# Nanobody swaps against the NrdR ATP-cone domain

The target is the ATP-cone domain of the transcriptional repressor NrdR from Thermosipho melanesiensis.

Target sequence: VFVVKKDGKREKFDRAKILNGVMKACEKTNVTLEEIEKLVDDVVNDVQKSGNLEILTLEIGKLVMEKLKKLNGVAYVRFASVYKDFREIDQ

Starting nanobody, numbered sequentially along the chain: EVQLVESGGGLVQTGDSLRLSCAASGSDISDYEPAWFRQAPGKQRELVARVTSSGKASYADFAKVRFTISRDTAKQTVYLQMSSLRPEDTAVYYCAVRGEFAAYWGQGTQVTVSS

Predicted starting complex, target first:
């Protein structure tokens, strides 16, 4: 699966980038490493099971945000700020 | 992880030019999209300019003619060249870099434009 960035550049899917972003969002929260790893694995499974050869970075971010919202509200807000501060990108 | 430190702010007069710098450390910023934001007292933070990983720049309408974002990856530095400054440009200016799933911010540098 390839990830398509907003500028059209394509990269091979990289679990470690997702993991690092979720870990940063969860700093100083009560979220455990096990919960983080499970969330990231769920995202990876969703991407792989979609059957798509390519996926937008933004779509992966949305999957992460959906799962973080259910897991921890503070982590959700921190992760979402990557995208909300760049609101023109979403519009 | 990336750490950012802004510099180059200060007090200037209407019509002056000013160059802001943002020194990055910790990771290679060539993998990130740099941006500048600003926040005036009592107002929300707003995007000024950004550069994609391909090097394409975009600007807010107020900055489109007067400001230029650039970067020097060899020096790990992001710049904002500001010209024809106006009192309404008075704000704290923040450097940011955005990766795919995380963003990093500097502490900000004050720019004050007197009439």
């Amino acid at each position: 699966v390839f990830v398509v960035k907003k500028d059209g550049k394509r990269e091979k899917f990289d679990r470690a980038k997702i993991l690092n972003g979720v870990m940063k969002a969860c700093e100083k929260t009560n979220v455990t490493l096990e919960e983080i790893e499970k969330l990231v694995d769920d995202v990876v499974n969703d991407v792989q099971k979609s059957g798509n050869l390519e996926i937008l970075t933004l779509e992966i971010g949305k999957l992460v945000m959906e799962k973080l919202k259910k897991l921890n509200g503070v982590a959700y807000v921190r992760f979402a700020s990557v995208y909300k501060d760049f609101r023109e990108i979403d519009q | 992880e990336v750490q950012l430190v802004e510099s180059g702010g200060g007090l200037v007069q209407t019509g002056d030019s000013l160059r802001l710098s943002c020194a990055a450390s910790g990771s290679d910023i060539s993998d990130y999209e740099p941006a500048w934001f600003r926040q005036a007292p009592g107002k929300q933070r707003e995007l000024v300019a950004r550069v994609t990983s391909s090097g394409k720049a975009s600007y807010a309408d107020f900055a489109k003619v007067r400001f230029t974002i650039s970067r020097d990856t060899a020096k790990q530095t992001v710049y904002l060249q500001m010209s024809s400054l106006r009192p309404e440009d008075t704000a704290v200016y923040y450097c940011a870099v955005r990766g795919e799933f995380a963003a990093y911010w500097g502490q900000g540098t004050q720019v004050t434009v007197s009439s």

All structures and outcomes here are computed: a model's prediction, rather than an assay, decides how each candidate fares.

## Glutamate in place of Arg98

With glutamate in place of Arg98 in CDR3, the candidate is predicted to bind worse than the starting design, which remains the parent, the best design so far. Arginine rests against target Val82 and Phe86, whereas glutamate cannot be placed reliably. A shorter, acidic side chain probably covers these hydrophobic residues poorly.

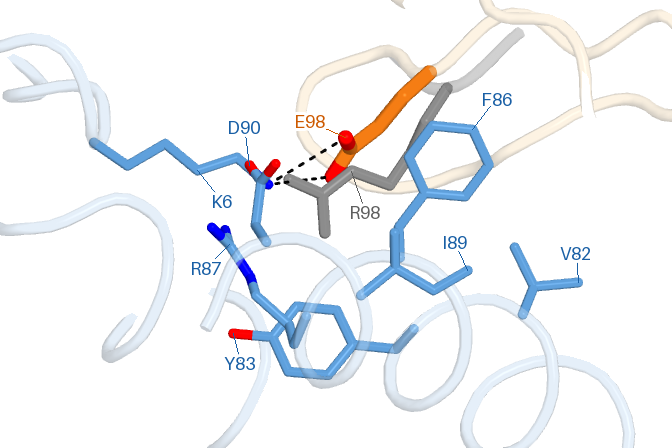
Glutamate (orange) in place of binder Arg98 (gray), with target residues in blue, including Val82, Phe86 and Asp90. The close-ups each come from a single predicted structure, whose polar contacts are dashed; some don't hold up in repeat predictions, and the text doesn't count them.

## Methionine in place of Phe101

Methionine in place of Phe101 in CDR3 is computed to be unfavorable. The parent's ring sits among target Lys17, Ile18, Thr57, Ile60 and Phe79, a largely nonpolar pocket. The candidate's pose is uncertain, but a flexible chain may fill that space less well than a flat, rigid ring.

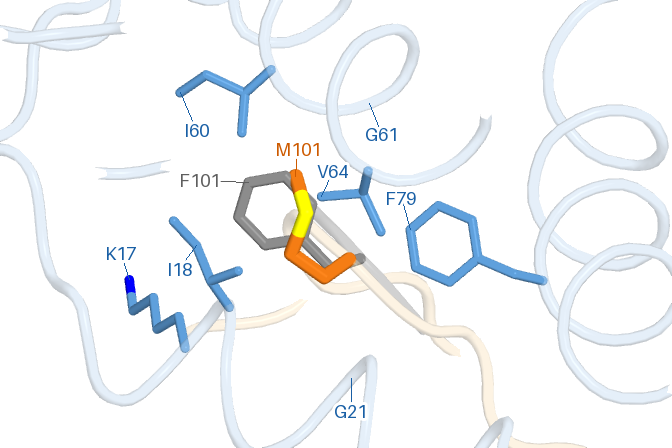
Methionine in place of binder Phe101, with target Lys17, Ile18, Ile60 and Phe79.

## Tyrosine in place of Gly99

Tyrosine in place of Gly99 in CDR3 leaves predicted binding about the same, and the parent keeps glycine. Gly99 only grazes target Val82. With no dependable placement for the tyrosine, the contacts do not explain why so much added bulk makes so little difference.

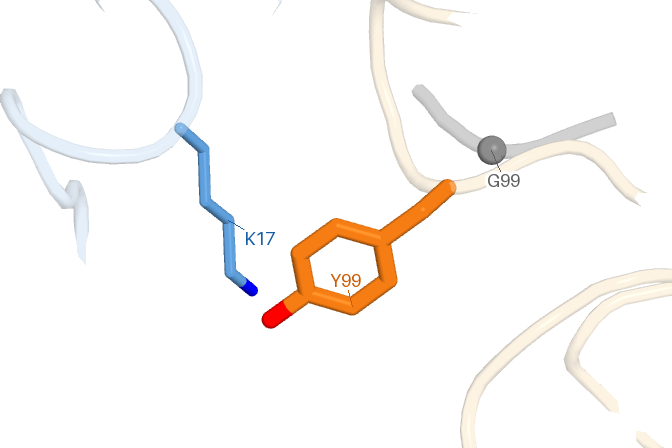
Tyrosine in place of binder Gly99, with target Lys17.

## Arginine in place of Ser53

In CDR2, arginine in place of Ser53 is computed to be roughly neutral and is not carried forward. Serine hydrogen-bonds to target Asp7; arginine gives up that bond and brings its positive charge near target Lys5. Both changes look costly, so the flat outcome suggests that this position contributes little.

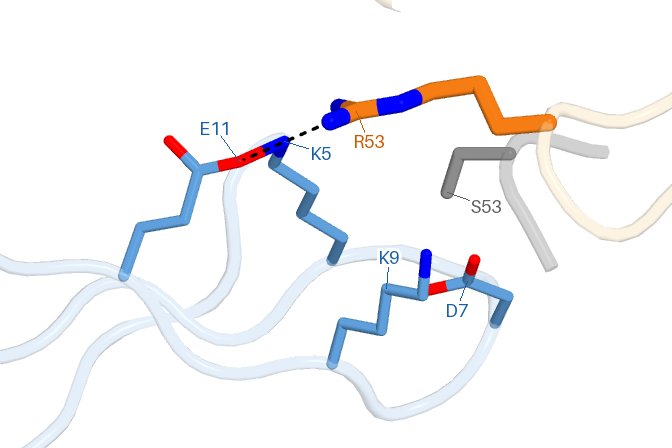
Arginine in place of binder Ser53, with target Lys5, Asp7, Lys9 and Glu11.

## Histidine in place of Phe101

The candidate carrying histidine in place of Phe101 is predicted to bind worse than the parent. Where the new CDR3 side chain settles is unclear. Histidine keeps an aromatic ring, but a smaller and more polar one, likely a poor match for target Ile18, Ile60 and Phe79, which phenylalanine contacts.

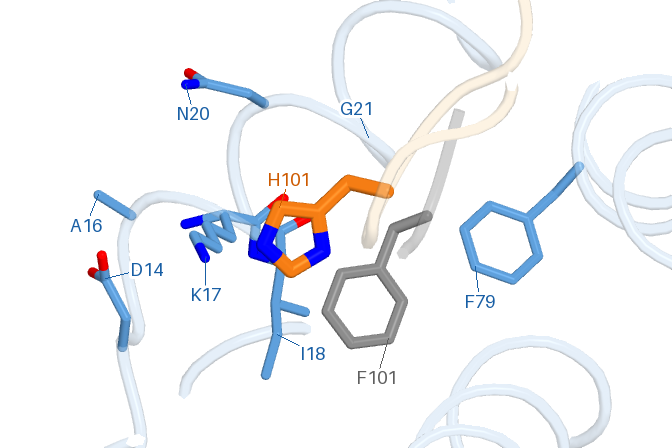
Histidine in place of binder Phe101, laid onto the parent's pose, with target Lys17, Ile18 and Phe79.

## Proline in place of Ala103

Proline in place of Ala103 in CDR3 is computed to be unfavorable. Alanine makes only glancing contact with target Lys24 and Val82, so there is little direct interaction to lose. The candidate has no trustworthy pose, though proline's constrained backbone and missing amide hydrogen could disturb the loop.

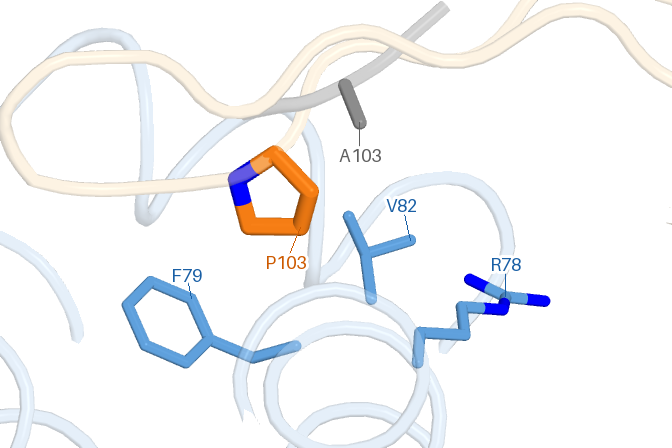
Proline in place of binder Ala103, with target Arg78, Phe79 and Val82.

## Leucine in place of Phe101

With leucine in place of Phe101, the nanobody is predicted to bind worse. Leucine is hydrophobic, yet the model cannot confidently seat it where phenylalanine meets target Ile18, Ile60 and Phe79. Taken with methionine and histidine, this suggests that the pocket prefers a side chain that is large, flat and nonpolar all at once.

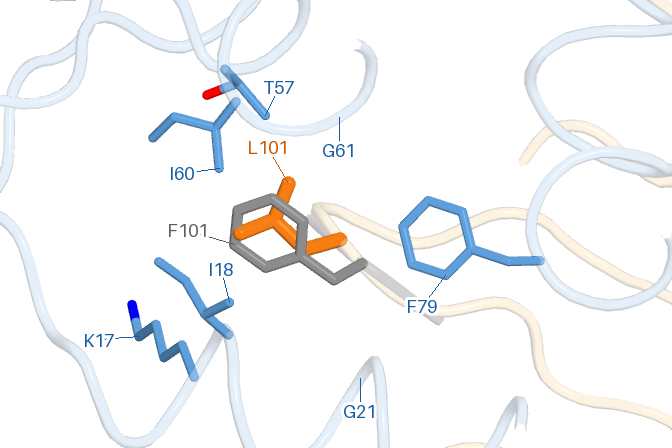
Leucine in place of binder Phe101, with target Ile18, Thr57, Ile60 and Phe79.

## Arginine in place of Glu100

Arginine in place of Glu100, a charge reversal in CDR3, is computed to be unfavorable. Glutamate forms salt bridges with target Lys5 and Lys17, lies against Thr57 and makes a backbone hydrogen bond with Tyr83. Arginine's position is unresolved. It might suit the nearby target Glu11, but repulsion from the two lysines probably outweighs that.

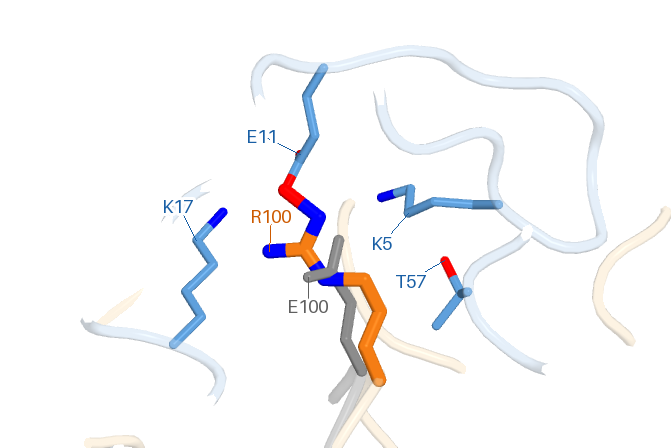
Arginine in place of binder Glu100, with target Lys5, Glu11, Lys17 and Thr57.

## Serine in place of Arg98

Serine in place of Arg98 gives a candidate that is predicted to bind worse. No reliable pose emerges, but serine is presumably too short to reproduce arginine's contact with target Val82 and Phe86. Since serine is uncharged, the earlier glutamate result is unlikely to reflect added negative charge alone.

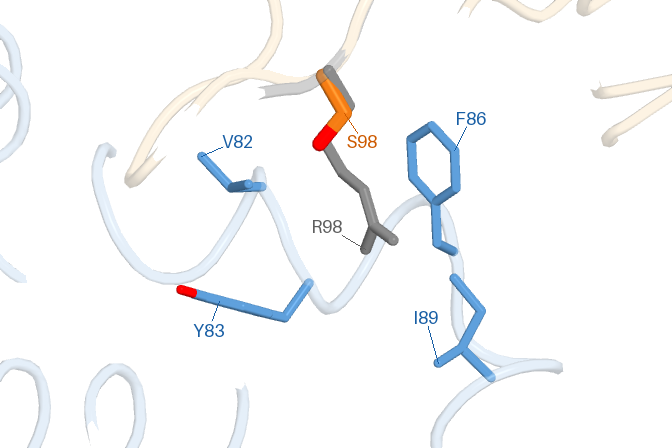
Serine in place of binder Arg98, laid onto the parent's pose, with target Val82, Tyr83, Phe86 and Ile89.

## Leucine in place of Arg98

Leucine in place of Arg98 is also computed to be unfavorable. If arginine supplied only a greasy surface for target Val82 and Phe86, leucine would be a reasonable substitute. Its placement is uncertain, and the three swaps together hint that arginine's reach or its charged tip matters.

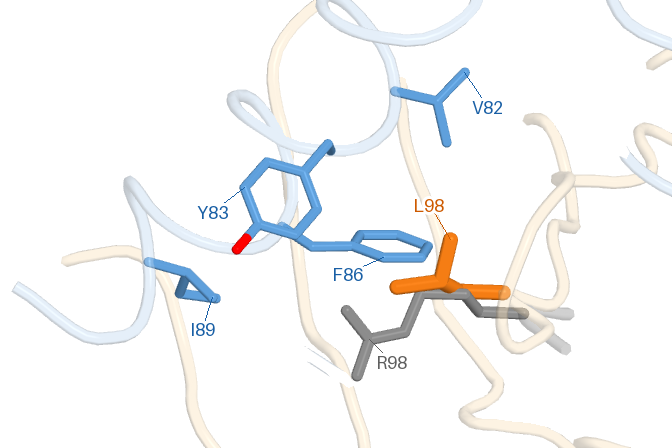
Leucine in place of binder Arg98, with target Val82, Tyr83, Phe86 and Ile89.

## Valine in place of Ala102

With valine in place of Ala102 in CDR3, the candidate is predicted to bind far better and becomes the parent. Alanine just brushes target Gly21, Lys24 and Val82, while valine packs against Lys24. Elsewhere, binder Arg98 gains a salt bridge with target Glu88. Lysine has a long hydrocarbon stem, and the two added methyl groups plausibly fill a gap beside it while steadying the loop.

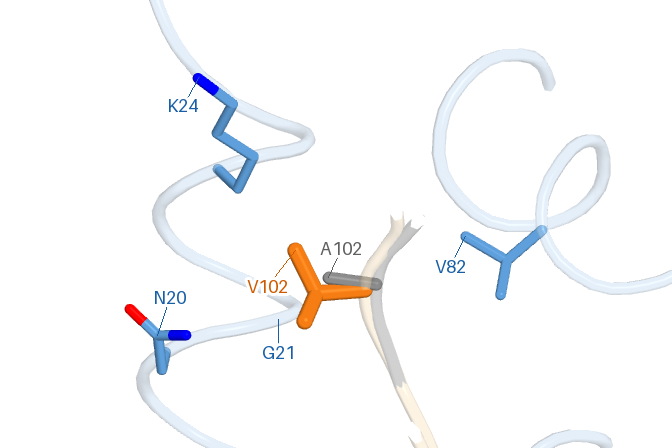
Valine in place of binder Ala102, with target Asn20, Gly21, Lys24 and Val82.

## Tryptophan in place of Arg50

Tryptophan in place of Arg50 in CDR2 is computed to be favorable, and it joins Val102 in the parent. Arginine sits near the like charge of target Lys6; tryptophan leans on target Ile89 instead. Trading repulsion for hydrophobic contact is a likely source of the gain.

Other contacts move too. Binder Leu47 now meets target Glu88 and Ile89, binder Arg98 switches its salt bridge from target Glu88 to Asp90, and binder Phe37 loses contact with target Asp85.

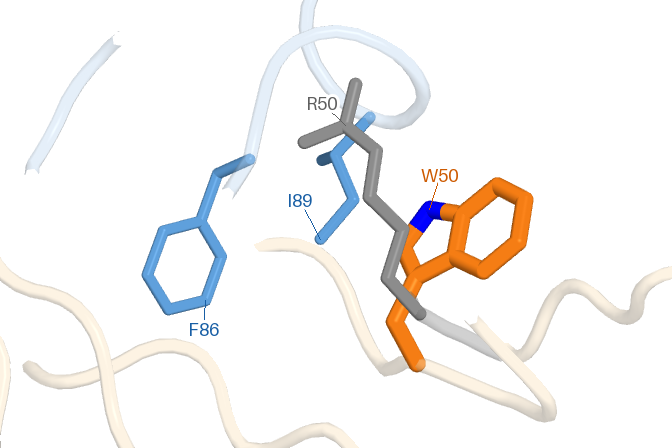
Tryptophan in place of binder Arg50, with target Phe86 and Ile89.

## Serine in place of Pro34

The candidate with serine in place of Pro34 in CDR1 is predicted to bind better and takes over as parent, retaining Trp50 and Val102. Neither proline nor serine touches the target consistently, so the effect is probably indirect, perhaps through a freer backbone. Binder Arg98 gains a hydrogen bond to the backbone of target Val82. Against that, binder Glu33 approaches the like charge of target Asp90, and binder Ser53 loses its bond to target Asp7.

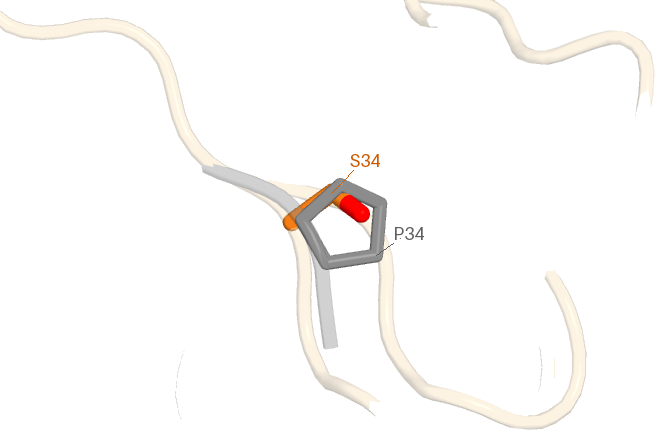
Serine in place of binder Pro34, with no target residue close enough to be drawn.

## Arginine in place of Trp50

Arginine in place of Trp50, restoring the starting residue, is computed to be strongly unfavorable. Arginine still touches target Ile89 and adds a salt bridge with Glu88, but again lies near Lys6. Binder Ala103 loses contact with target Phe86, while binder Ala35 and Phe37 pick up target Phe86 and Asp85, respectively. These mixed changes do not fully explain the size of the loss, though a broad, uncharged ring appears to suit this spot better.

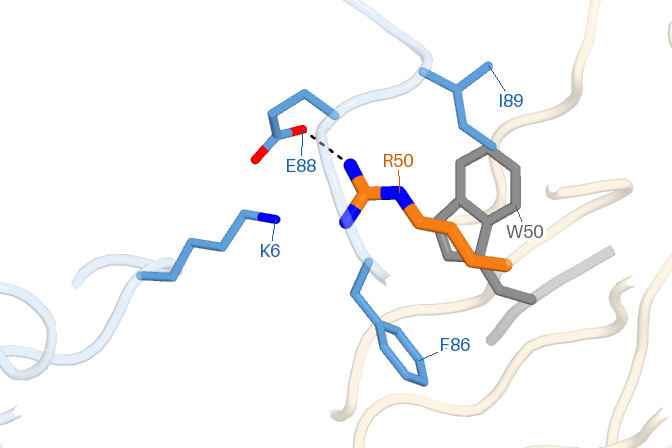
Arginine in place of binder Trp50, with target Lys6, Phe86, Glu88 and Ile89.

## Leucine in place of Arg98 in the current parent

In the current parent, leucine in place of Arg98 yields a candidate predicted to bind far worse. Despite the nearby target Lys6, arginine now combines packing against target Val82 and Phe86 with a hydrogen bond to the Val82 backbone and a salt bridge to Asp90. The candidate's pose is unreliable, but leucine's side chain can form neither polar bond, which may explain the larger penalty this time.

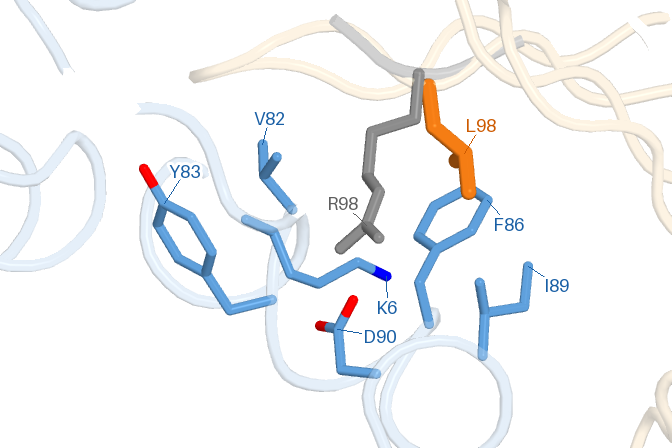
Leucine in place of binder Arg98, laid onto the parent's pose, with target Lys6, Val82, Phe86 and Asp90.

## Tyrosine in place of Val102

Tyrosine in place of Val102 is computed to be highly unfavorable. Valine fits against target Lys24, whereas the tyrosine candidate has no well-defined bound arrangement. A space that rewards the step from alanine to valine may be too tight for a phenol ring.

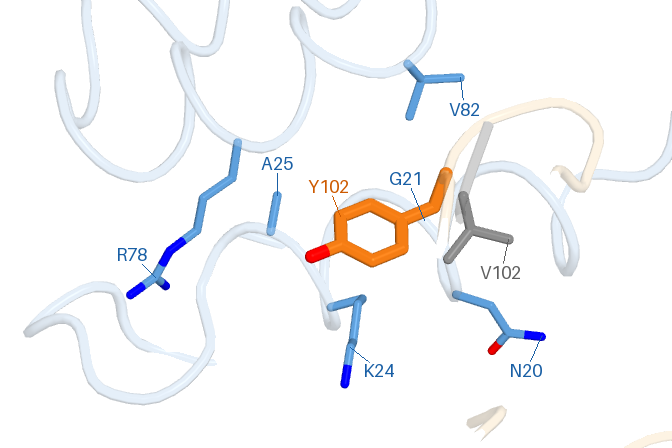
Tyrosine in place of binder Val102, with target Asn20, Gly21, Lys24 and Val82.

## Phenylalanine in place of Val102

With phenylalanine in place of Val102, the nanobody is likewise predicted to bind far worse. The model leaves open what replaces valine's contact with target Lys24. Because phenylalanine lacks tyrosine's hydroxyl and still fares badly, ring bulk is the likelier problem for both.

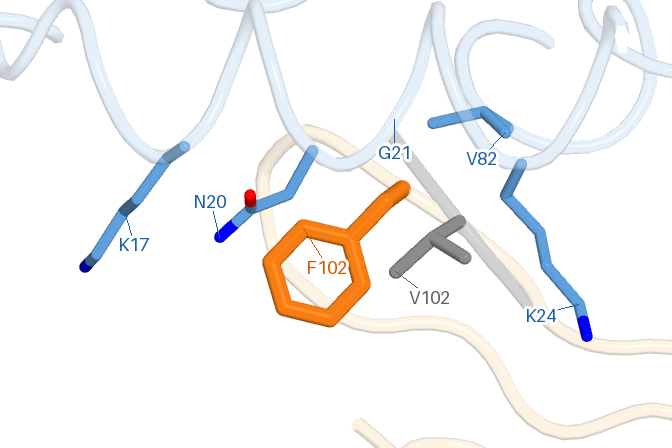
Phenylalanine in place of binder Val102, with target Lys17, Gly21, Lys24 and Val82.

## Tryptophan in place of Ala103

Tryptophan in place of Ala103 is computed to be unfavorable by a wide margin. In this parent, alanine rests on target Phe86. Tryptophan reaches target Val82, Phe86 and Ile89 and hydrogen-bonds to the backbone of Ser81, but the nanobody shifts on the target.

Binder Asp31 gains a salt bridge with target Lys9, and binder Glu33 and Ala35 meet target Phe86, while binder Glu1 loses its salt bridge with target Lys24. The new contacts seem to come at the expense of the overall fit.

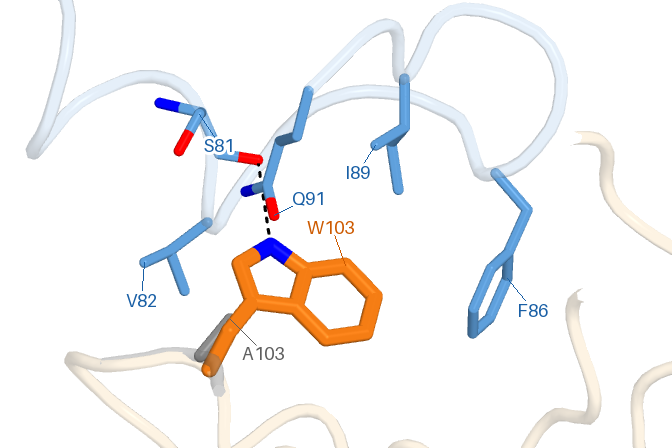
Tryptophan in place of binder Ala103, with target Ser81, Val82, Phe86 and Ile89.

## Serine, tryptophan and valine in place of Pro34, Arg50 and Ala102

The best design carries Ser34, Trp50 and Val102. It is predicted to bind far better than the start, with moderate confidence in the modelled interface.

Final sequence: EVQLVESGGGLVQTGDSLRLSCAASGSDISDYESAWFRQAPGKQRELVAWVTSSGKASYADFAKVRFTISRDTAKQTVYLQMSSLRPEDTAVYYCAVRGEFVAYWGQGTQVTVSS

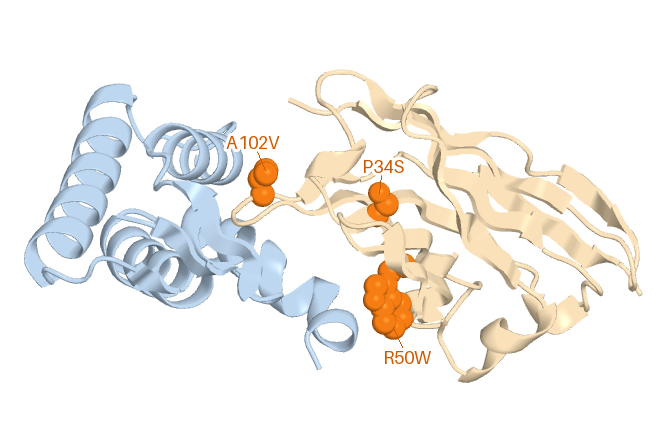
The final complex, with the target pale blue, the binder pale orange, and binder Ser34, Trp50 and Val102 as orange spheres.

The predictions favor an interface carried mainly by CDR3. Binder position 98 does best with arginine, which spans target Val82 and Phe86 and pairs with Asp90. Position 100 suits an acidic side chain between target Lys5 and Lys17, and position 101 suits phenylalanine's nonpolar ring among target Ile18, Ile60 and Phe79. At position 102, compact, branched valine against target Lys24 is preferred to both alanine and the aromatic rings tried.

Outside that loop, the predictions favor tryptophan at binder position 50, against target Ile89, and serine over proline at position 34, apparently for indirect reasons. Framework Phe37, Arg45, Leu47 and Trp105 also meet the target stretch from Asp85 to Ile89, although no swap tests them.

The computed outcomes argue against shortening binder Arg98, replacing Phe101 with a smaller or more flexible side chain, and putting arginine at 50 or 100, near the target's lysines. They also disfavor aromatic bulk at 102, and proline or tryptophan at 103, where small alanine is the best residue tried.